Substitutions in a helical minibinder against a CdiA tRNA nuclease domain

The surface under study is a patch of helices and neighboring loops, rich in arginine and lysine and dotted with aromatic side chains. It belongs to a tRNA nuclease CdiA C-terminal domain-containing protein from a Candidatus Saccharibacteria bacterium.

Target sequence: MTKRVGKVIKIAGLNVWPHEQYMADQLANAGYTVEFIKPSNTRYQSTPDVYIDGEKWEMKSPRASSLKAVERNLKLGSWQSSKIVFTARRMKNIPDKAVQRELTKKLAELSKITVIKFITRHGDIIDIQ

Starting binder, 66 residues in three helices: METPFERADRAVEEILEEGDPDSIDKLKGALRFYREAARTADDPELRAASRKRAEQLQEIIDSDEQ

The two are predicted to dock like this:
């Protein structure tokens, strides 16, 4: 058995939000290589947040206390990538199991999203396809 | 420095991440901005980007009004 050595790659001087750093750190602890993407200089184009093992992913960490925020954030993330990293860490009073069920339901309904990496509050990474 | 379009995009992203019950009314305000820009902006790239954003935002609003 081999375990990947995870790491976070960030261009010197690039500022990221604390919740983005948290999510990248959790992925690295699970063995992924996470690279923050420099914001695009191209006018009117959005840029995905990170590469994870060479593929582009969007990170979502809503602060809402409602499961309605799950679909909103998945649709918003799909503007940049079909691959979404999601944590409920900042969603008060909503258990991870409820969020996981909602993510699974919405993935089946939203054709633009192909995979979600759900980061539990305990640091587990669950792939939802 | 962000353009006004990029600031609007960021504001929409923040509204949606909050999941506030009255956020739909705020999103409709942003939708009007994108639609107006799509019709009237001098820059054709801004008109095209504004139309795309308006379509995407309308989809979110429609889903949330269920």
């Amino acid at each position: 058995m081999t375990k990947r050595v995870g790491k976070v790659i960030k261009i010197a001087g690039l500022n990221v939000w604390p919740h983005e750093q948290y999510m990248a750190d959790q992925l690295a602890n699970a063995g992924y290589t996470v690279e923050f993407i420099k914001p695009s200089n191209t006018r009117y184009q959005s840029t995905p947040d990170v590469y994870i093992d060479g593929e582009k992913w969007e990170m979502k960490s809503p602060r809402a206390s409602s499961l309605k925020a799950v679909e909103r954030n998945l649709k918003l993330g799909s503007w940049q990538s079909s691959k979404i990293v999601f944590t409920a860490r900042r969603m008060k009073n909503i258990p991870d199991k409820a969020v996981q069920r909602e993510l699974t339901k919405k993935l089946a309904e939203l054709s633009k999203i192909t995979v979600i990496k759900f980061i539990t509050r305990h640091g587990d990474i669950i792939d939802i396809q | 420095m962000e353009t006004p379009f990029e600031r609007a995009d960021r504001a929409v992203e923040e509204i949606l991440e909050e999941g506030d019950p009255d956020s739909i009314d705020k999103l409709k305000g942003a939708l009007r901005f994108y639609r107006e820009a799509a019709r009237t902006a001098d820059d054709p790239e801004l008109r095209a980007a504004s139309r795309k954003r308006a379509e995407q935002l309308q989809e979110i609003i429609d889903s949330d009004e269920q």

All structures and binding outcomes here are computed, not measured. Each step applies substitutions to the incumbent, the best design so far, and is judged against it. The first incumbent is the starting binder, which has no reliably predicted position on the target.

Step 1. L57E/E59D is predicted to weaken binding. The binder's third helix gains an acid in place of a leucine, and an existing acid gets shorter. Neither version docks convincingly, so contacts cannot explain the result, and the starting binder stays the incumbent.

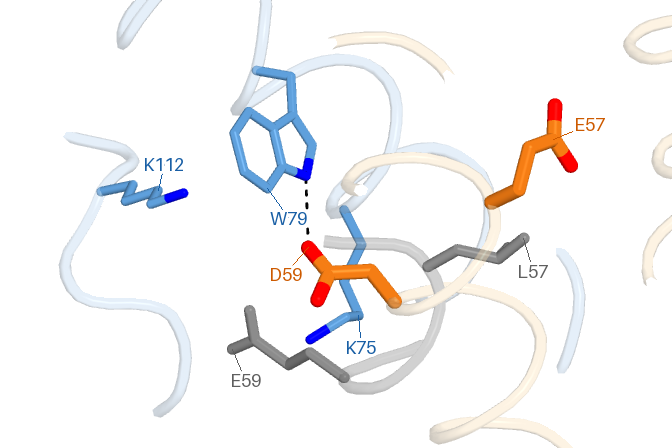
L57E/E59D near the target's K75, W79 and K112, with old side chains in gray, new ones in orange and target residues in blue. Throughout, dashed lines are the polar contacts of just the one model drawn; only those that persist from model to model count as bonds in the text.

Step 2. L16M/D64R is computed to be unfavorable and is dropped. It keeps a large hydrophobic residue in helix 1 and reverses a charge at the end of helix 3. Adding positive charge may be costly against a basic surface, but there is no dependable pose to check.

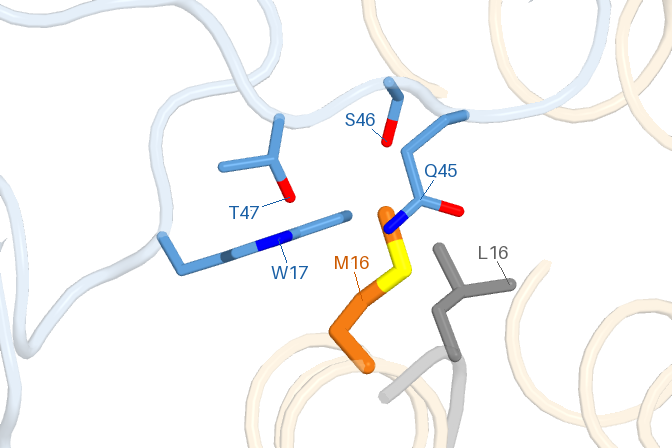
L16M with the target's W17, Q45, S46 and T47, the old binder laid onto the new pose.

Step 3. For D43M/R53L, the predicted effect is negative. Charged binder residues in a loop and in helix 3 become hydrophobic, yet the placement remains uncertain. The pair is discarded.

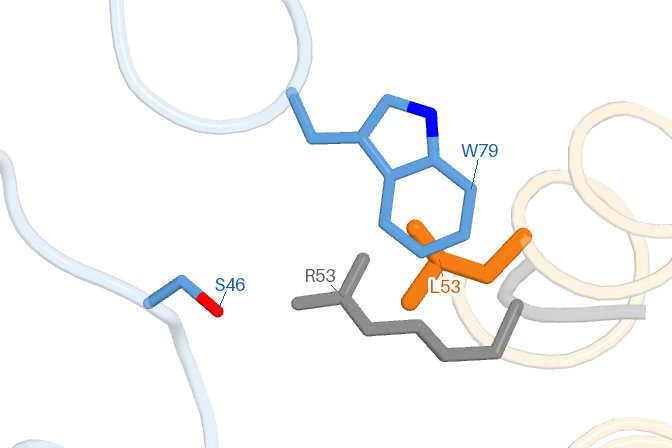
R53L beside the target's S46 and W79.

Step 4. F5L/R53K is predicted to weaken binding and is not kept. Helix 1 loses an aromatic ring, while helix 3 keeps its charge but loses arginine's flat guanidinium group. No trustworthy contacts show which matters.

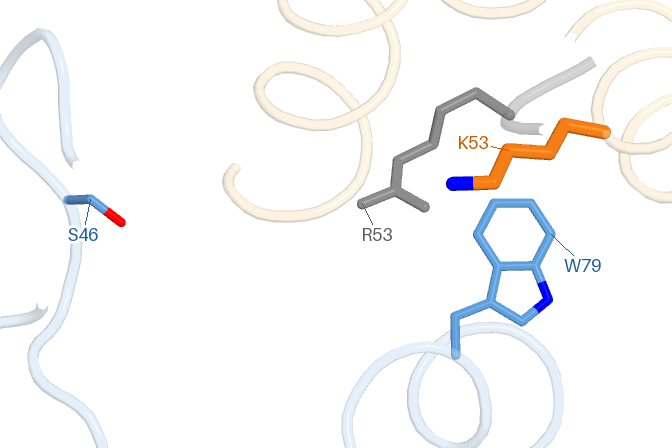
R53K beside the target's S46 and W79.

Step 5. E17A/E18K comes out as unfavorable in the computation. Two acids disappear where the binder's first helix runs into a loop, and one becomes a base. Charge is a plausible cause, though the docking is too uncertain to confirm it. The incumbent stands.

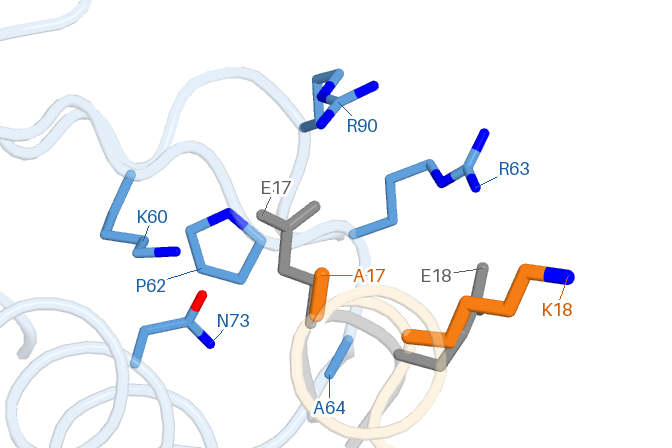
E17A/E18K with the target's K60, R63, N73 and R90.

Step 6. With E17R/R53K, predicted binding is essentially unchanged, and the pair is not adopted. The design still lacks a settled pose, so tolerance of a charge reversal here says little about what a formed interface would accept.

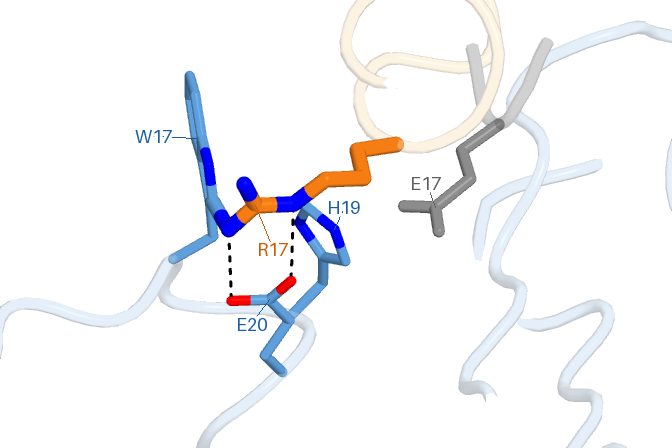
E17R with the target's W17, H19 and E20, the old binder laid onto the new pose.

Step 7. The predicted effect of F5M/R53T is negative. A flexible chain replaces the ring in helix 1, and a short, branched residue less suited to helices replaces the arginine. Again no reliable contacts are available, and nothing carries forward.

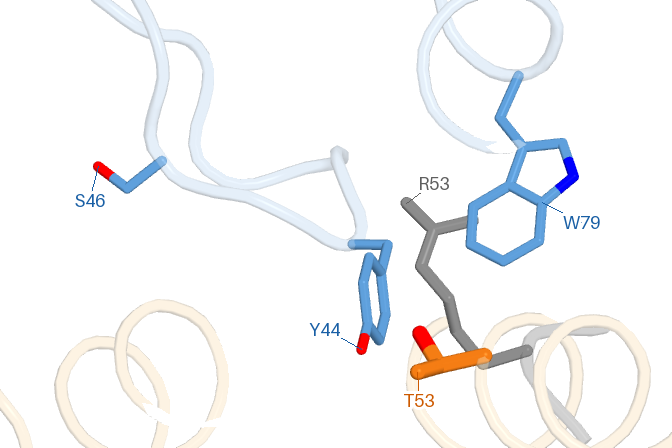
R53T near the target's Y44, S46 and W79.

Step 8. G19F/Q56Y is computed to be unfavorable and is set aside. Aromatic rings enter the binder's first loop and third helix without giving it a definite position on the target. The cause of the loss is unresolved.

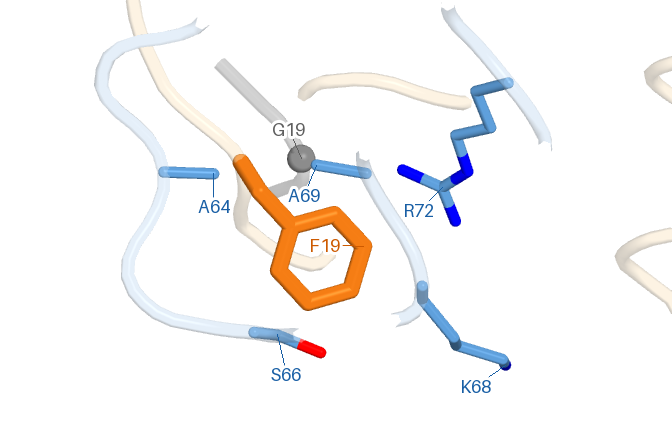
G19F with the target's A64, S66, K68, A69 and R72.

Step 9. F5Y/D9E is predicted to be roughly neutral. Both helix 1 substitutions are conservative, keeping a ring and an acid respectively. Docking stays ambiguous, and the starting binder remains the incumbent.

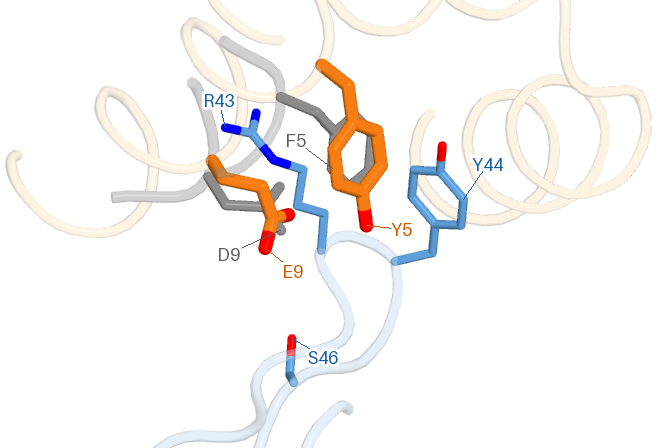
F5Y/D9E near the target's R43, Y44 and S46.

Step 10. L16A/D64E is predicted to strengthen binding and becomes the incumbent. Where there was no credible pose, the binder's A16 now makes a backbone hydrogen bond to the target's N73, and its E64 forms a salt bridge with the target's R72. A small side chain may let helix 1 approach more closely, while glutamate reaches one methylene farther than aspartate. The two arrive together, so neither can take the credit alone.

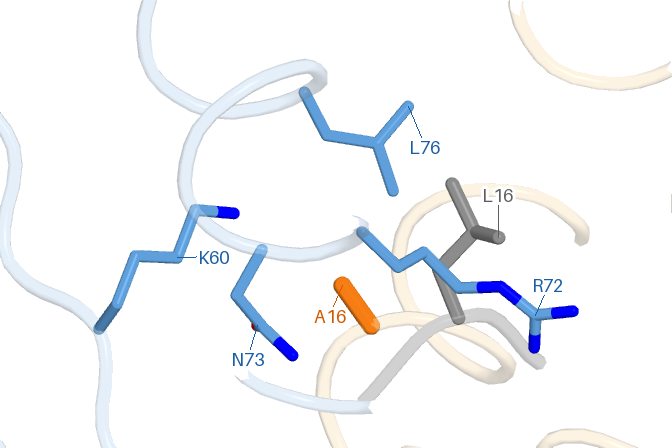
L16A with the target's K60, R72, N73 and L76.

Step 11. L27D/R53V is computed to be strongly unfavorable and is rejected. In the incumbent, the binder's L27 only grazes the target's R72, while its R53 lies against the target's W79. The variant has no dependable pose. Valine probably cannot cover the tryptophan as arginine does, and an aspartate in helix 2 may disturb the binder's own packing.

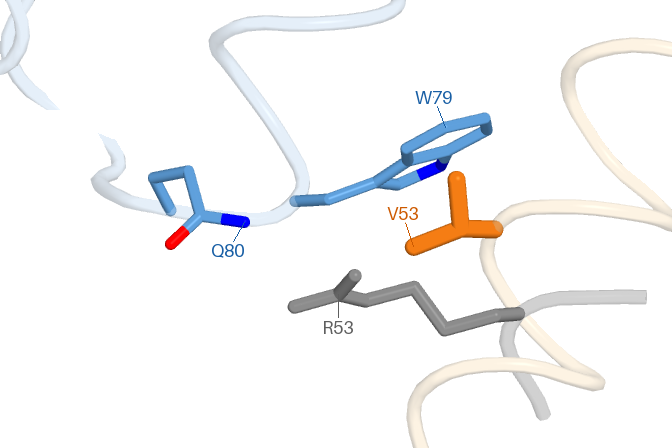
R53V beside the target's W79 and Q80.

Step 12. E18L/E64R has a large negative predicted effect. The binder's E18 had only marginal contact with the target's R63 and A64, but its E64 held the salt bridge to the target's R72. Arginine would put like charges together there, a likely reason the pose becomes uncertain, although the leucine may contribute. The incumbent is retained.

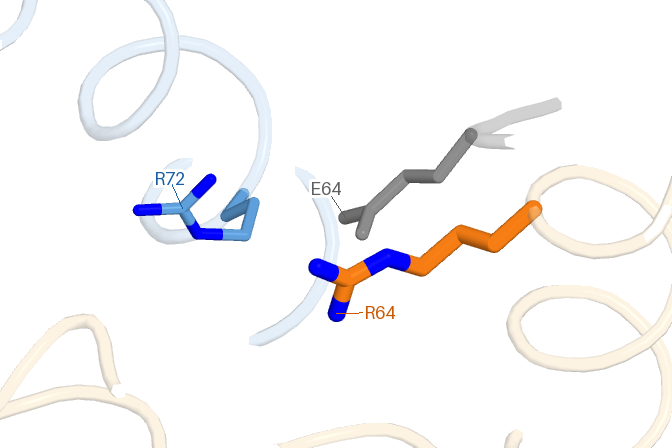
E64R beside the target's R72.

Step 13. A16H/G19L is predicted to weaken binding sharply and is discarded. The binder's A16 had bonded through its backbone to the target's N73, and its G19 skimmed the target's A64. With both enlarged, the docking is no longer reliable. Crowding is a reasonable inference, consistent with the lack of a clear pose when position 16 was leucine or methionine.

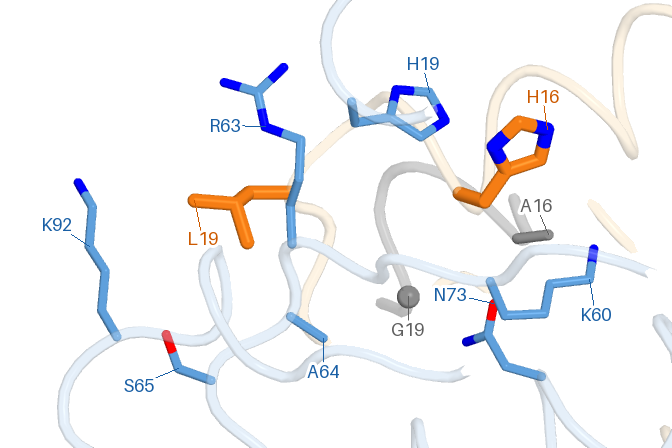
A16H/G19L with the target's K60, R63, A64 and N73.

Step 14. E13G/E18G is computed to be unfavorable, so the incumbent stays. These binder glutamates made only glancing contacts, E13 with the target's W17 and T47, and E18 with its R63 and A64. Such light contacts hardly explain why the pose turns uncertain. Glycine may loosen helix 1 and its loop, and losing two acids may reduce attraction to the basic surface.

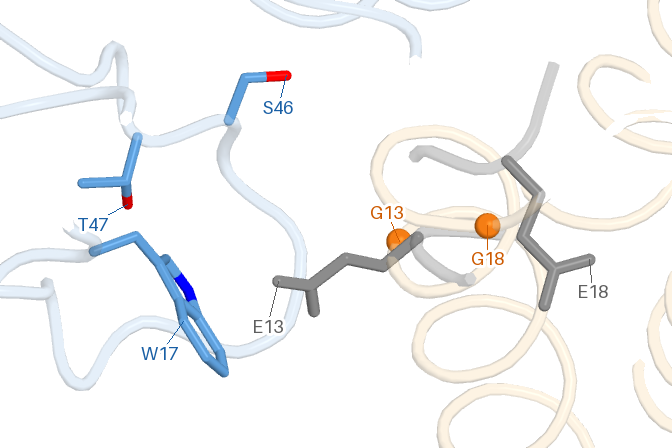
E13G/E18G with the target's W17, S46 and T47.

Step 15. For D9E/I15Q, the predicted effect is positive, and this design takes over as incumbent. Binder position 9 brushes the target's Y44 before and after, while Q15 adds a light touch on the target's R63 to the one I15 had on R72. The larger changes lie nearby, where the binder's A16, E18 and G19 gain backbone hydrogen bonds to the target's R63.

In exchange, the binder loses V12's packing on the target's L76, A16's bond to the target's N73 and E17's main-chain bond with the target's R63. The benefit may come from this rearrangement around the loop. Since D9E was also in the neutral pair of step 9, glutamine is a tempting explanation, but it is never tested alone.

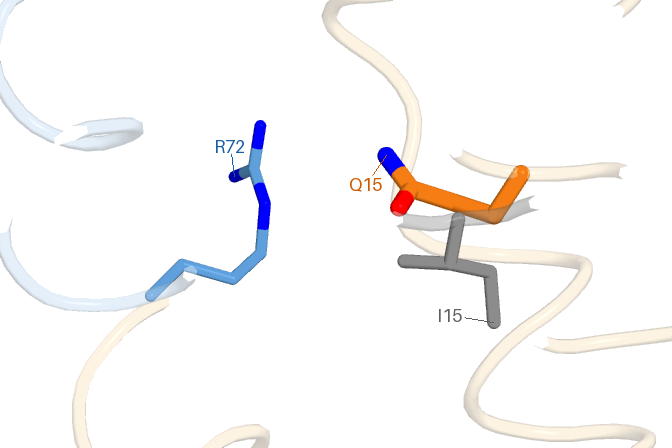
I15Q beside the target's R72.

Step 16. E17N/S63A is predicted to weaken binding greatly and is not kept. The binder's E17 had a salt bridge with the target's R90. Neutral N17 instead hydrogen-bonds to the backbone of the target's S61 and R63. At binder position 63, serine lightly touched the target's E71 and K75, and alanine touches only K75.

The pose shifts, restoring the binder's V12 against the target's L76 and letting its E18 pack and form a salt bridge with the target's R63. However, the backbone bonds from binder positions 16, 18 and 19 to that arginine vanish. The new contacts apparently cannot repay these losses and the missing R90 bridge.

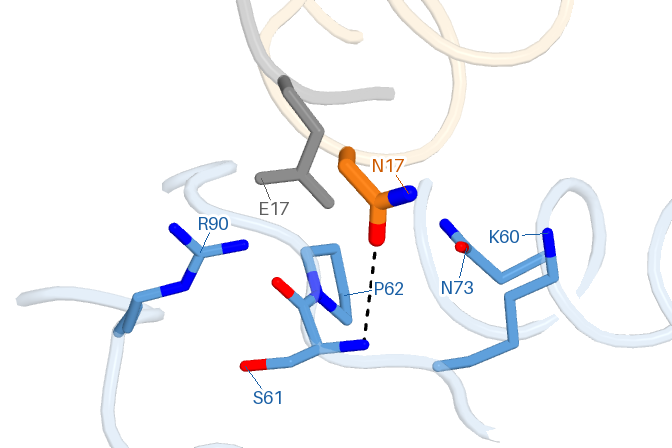
E17N with the target's K60, S61, P62, N73 and R90, the old binder laid onto the new pose.

Step 17. E17N/E18K is computed to be highly unfavorable, leaving the incumbent in place. The binder again gives up its salt bridge to the target's R90, with N17 making main-chain bonds to the target's R63 and A64. K18 loses the backbone bond E18 made to the target's R63 and merely grazes A64.

In the shifted pose, the binder's V12, E13 and A16 gain contacts with the target's L76, K60 and N73 respectively, while its A16, G19 and P21 lose theirs with the target's R63. Two large predicted losses now share E17N, suggesting that the acid matters once the binder is docked.

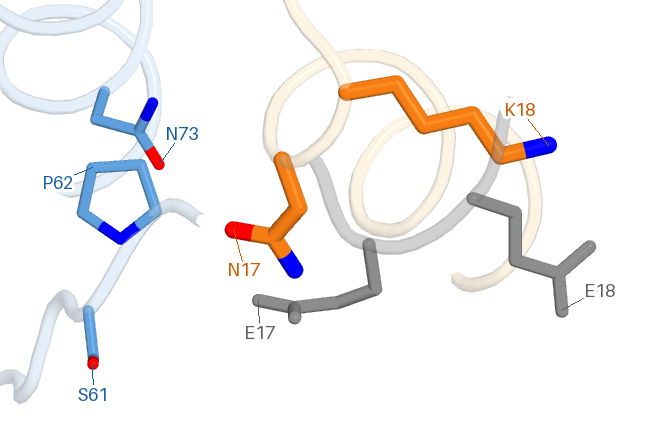
E17N/E18K with the target's S61, P62 and N73, the old binder laid onto the new pose.

Step 18. E18K/G19P is predicted to strengthen binding and becomes the incumbent. Both binder positions trade backbone hydrogen bonds to the target's R63 for packing, K18 against R63 despite their like charges, and P19 against the target's A64. As the pose shifts, the binder's V12 regains the target's L76, and its Q15 and A16 make backbone bonds to the target's R72 and N73. The binder's A16 lets go of the target's R63, and its P21 leaves both R63 and A64.

Compact, rigid proline may shape the loop in a way that phenylalanine and leucine did not. Lysine also appeared in two unfavorable pairs, both lacking E17, so its own value is uncertain.

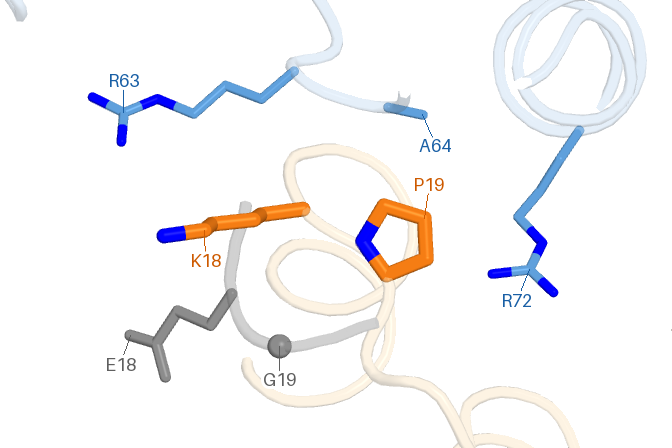
E18K/G19P with the target's R63, A64 and R72, the old binder laid onto the new pose.

The best design overall carries D9E/I15Q/L16A/E18K/G19P/D64E. It has a confidently modelled interface and is predicted to bind far better than the start.

Final sequence: METPFERAERAVEEQAEKPDPDSIDKLKGALRFYREAARTADDPELRAASRKRAEQLQEIIDSEEQ

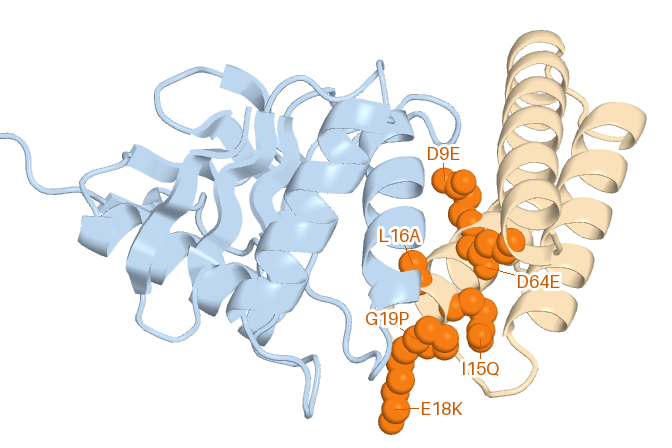
The whole final complex, with the target in pale blue, the binder in pale orange and side chains that differ from the start as orange spheres.

The predictions favor nonpolar contact on two parts of this target, though many of the residues providing it are never varied. The target's L76 and W79 are covered by the binder's V12 and I60, with the long side chains of R53, Q56 and L57 also lying on the tryptophan. The target's Y44 is surrounded by the binder's F5, L46 and A49, and hydrogen-bonds to its D43 and E45.

Around that core, the models favor glutamates at binder positions 6, 13, 17 and 64, paired with the target's R43, K60, R90 and R72 respectively. The evidence is best for 17 and 64. The binder's S23 and S63 add hydrogen bonds to the target's R72 and K75. Where helix 1 ends, the favored combination is glutamine at 15, a small alanine at 16 and proline at 19, with the binder's backbone close to the target's R63, R72 and N73.

The predictions disfavor bulky residues at binder positions 16 and 19, arginine at 64, loss of the acid at 17 in a docked design, short replacements for R53, aspartate at 27, and glycines at 13 and 18. Each of these is seen only in paired substitutions, so the individual assignments remain inferences.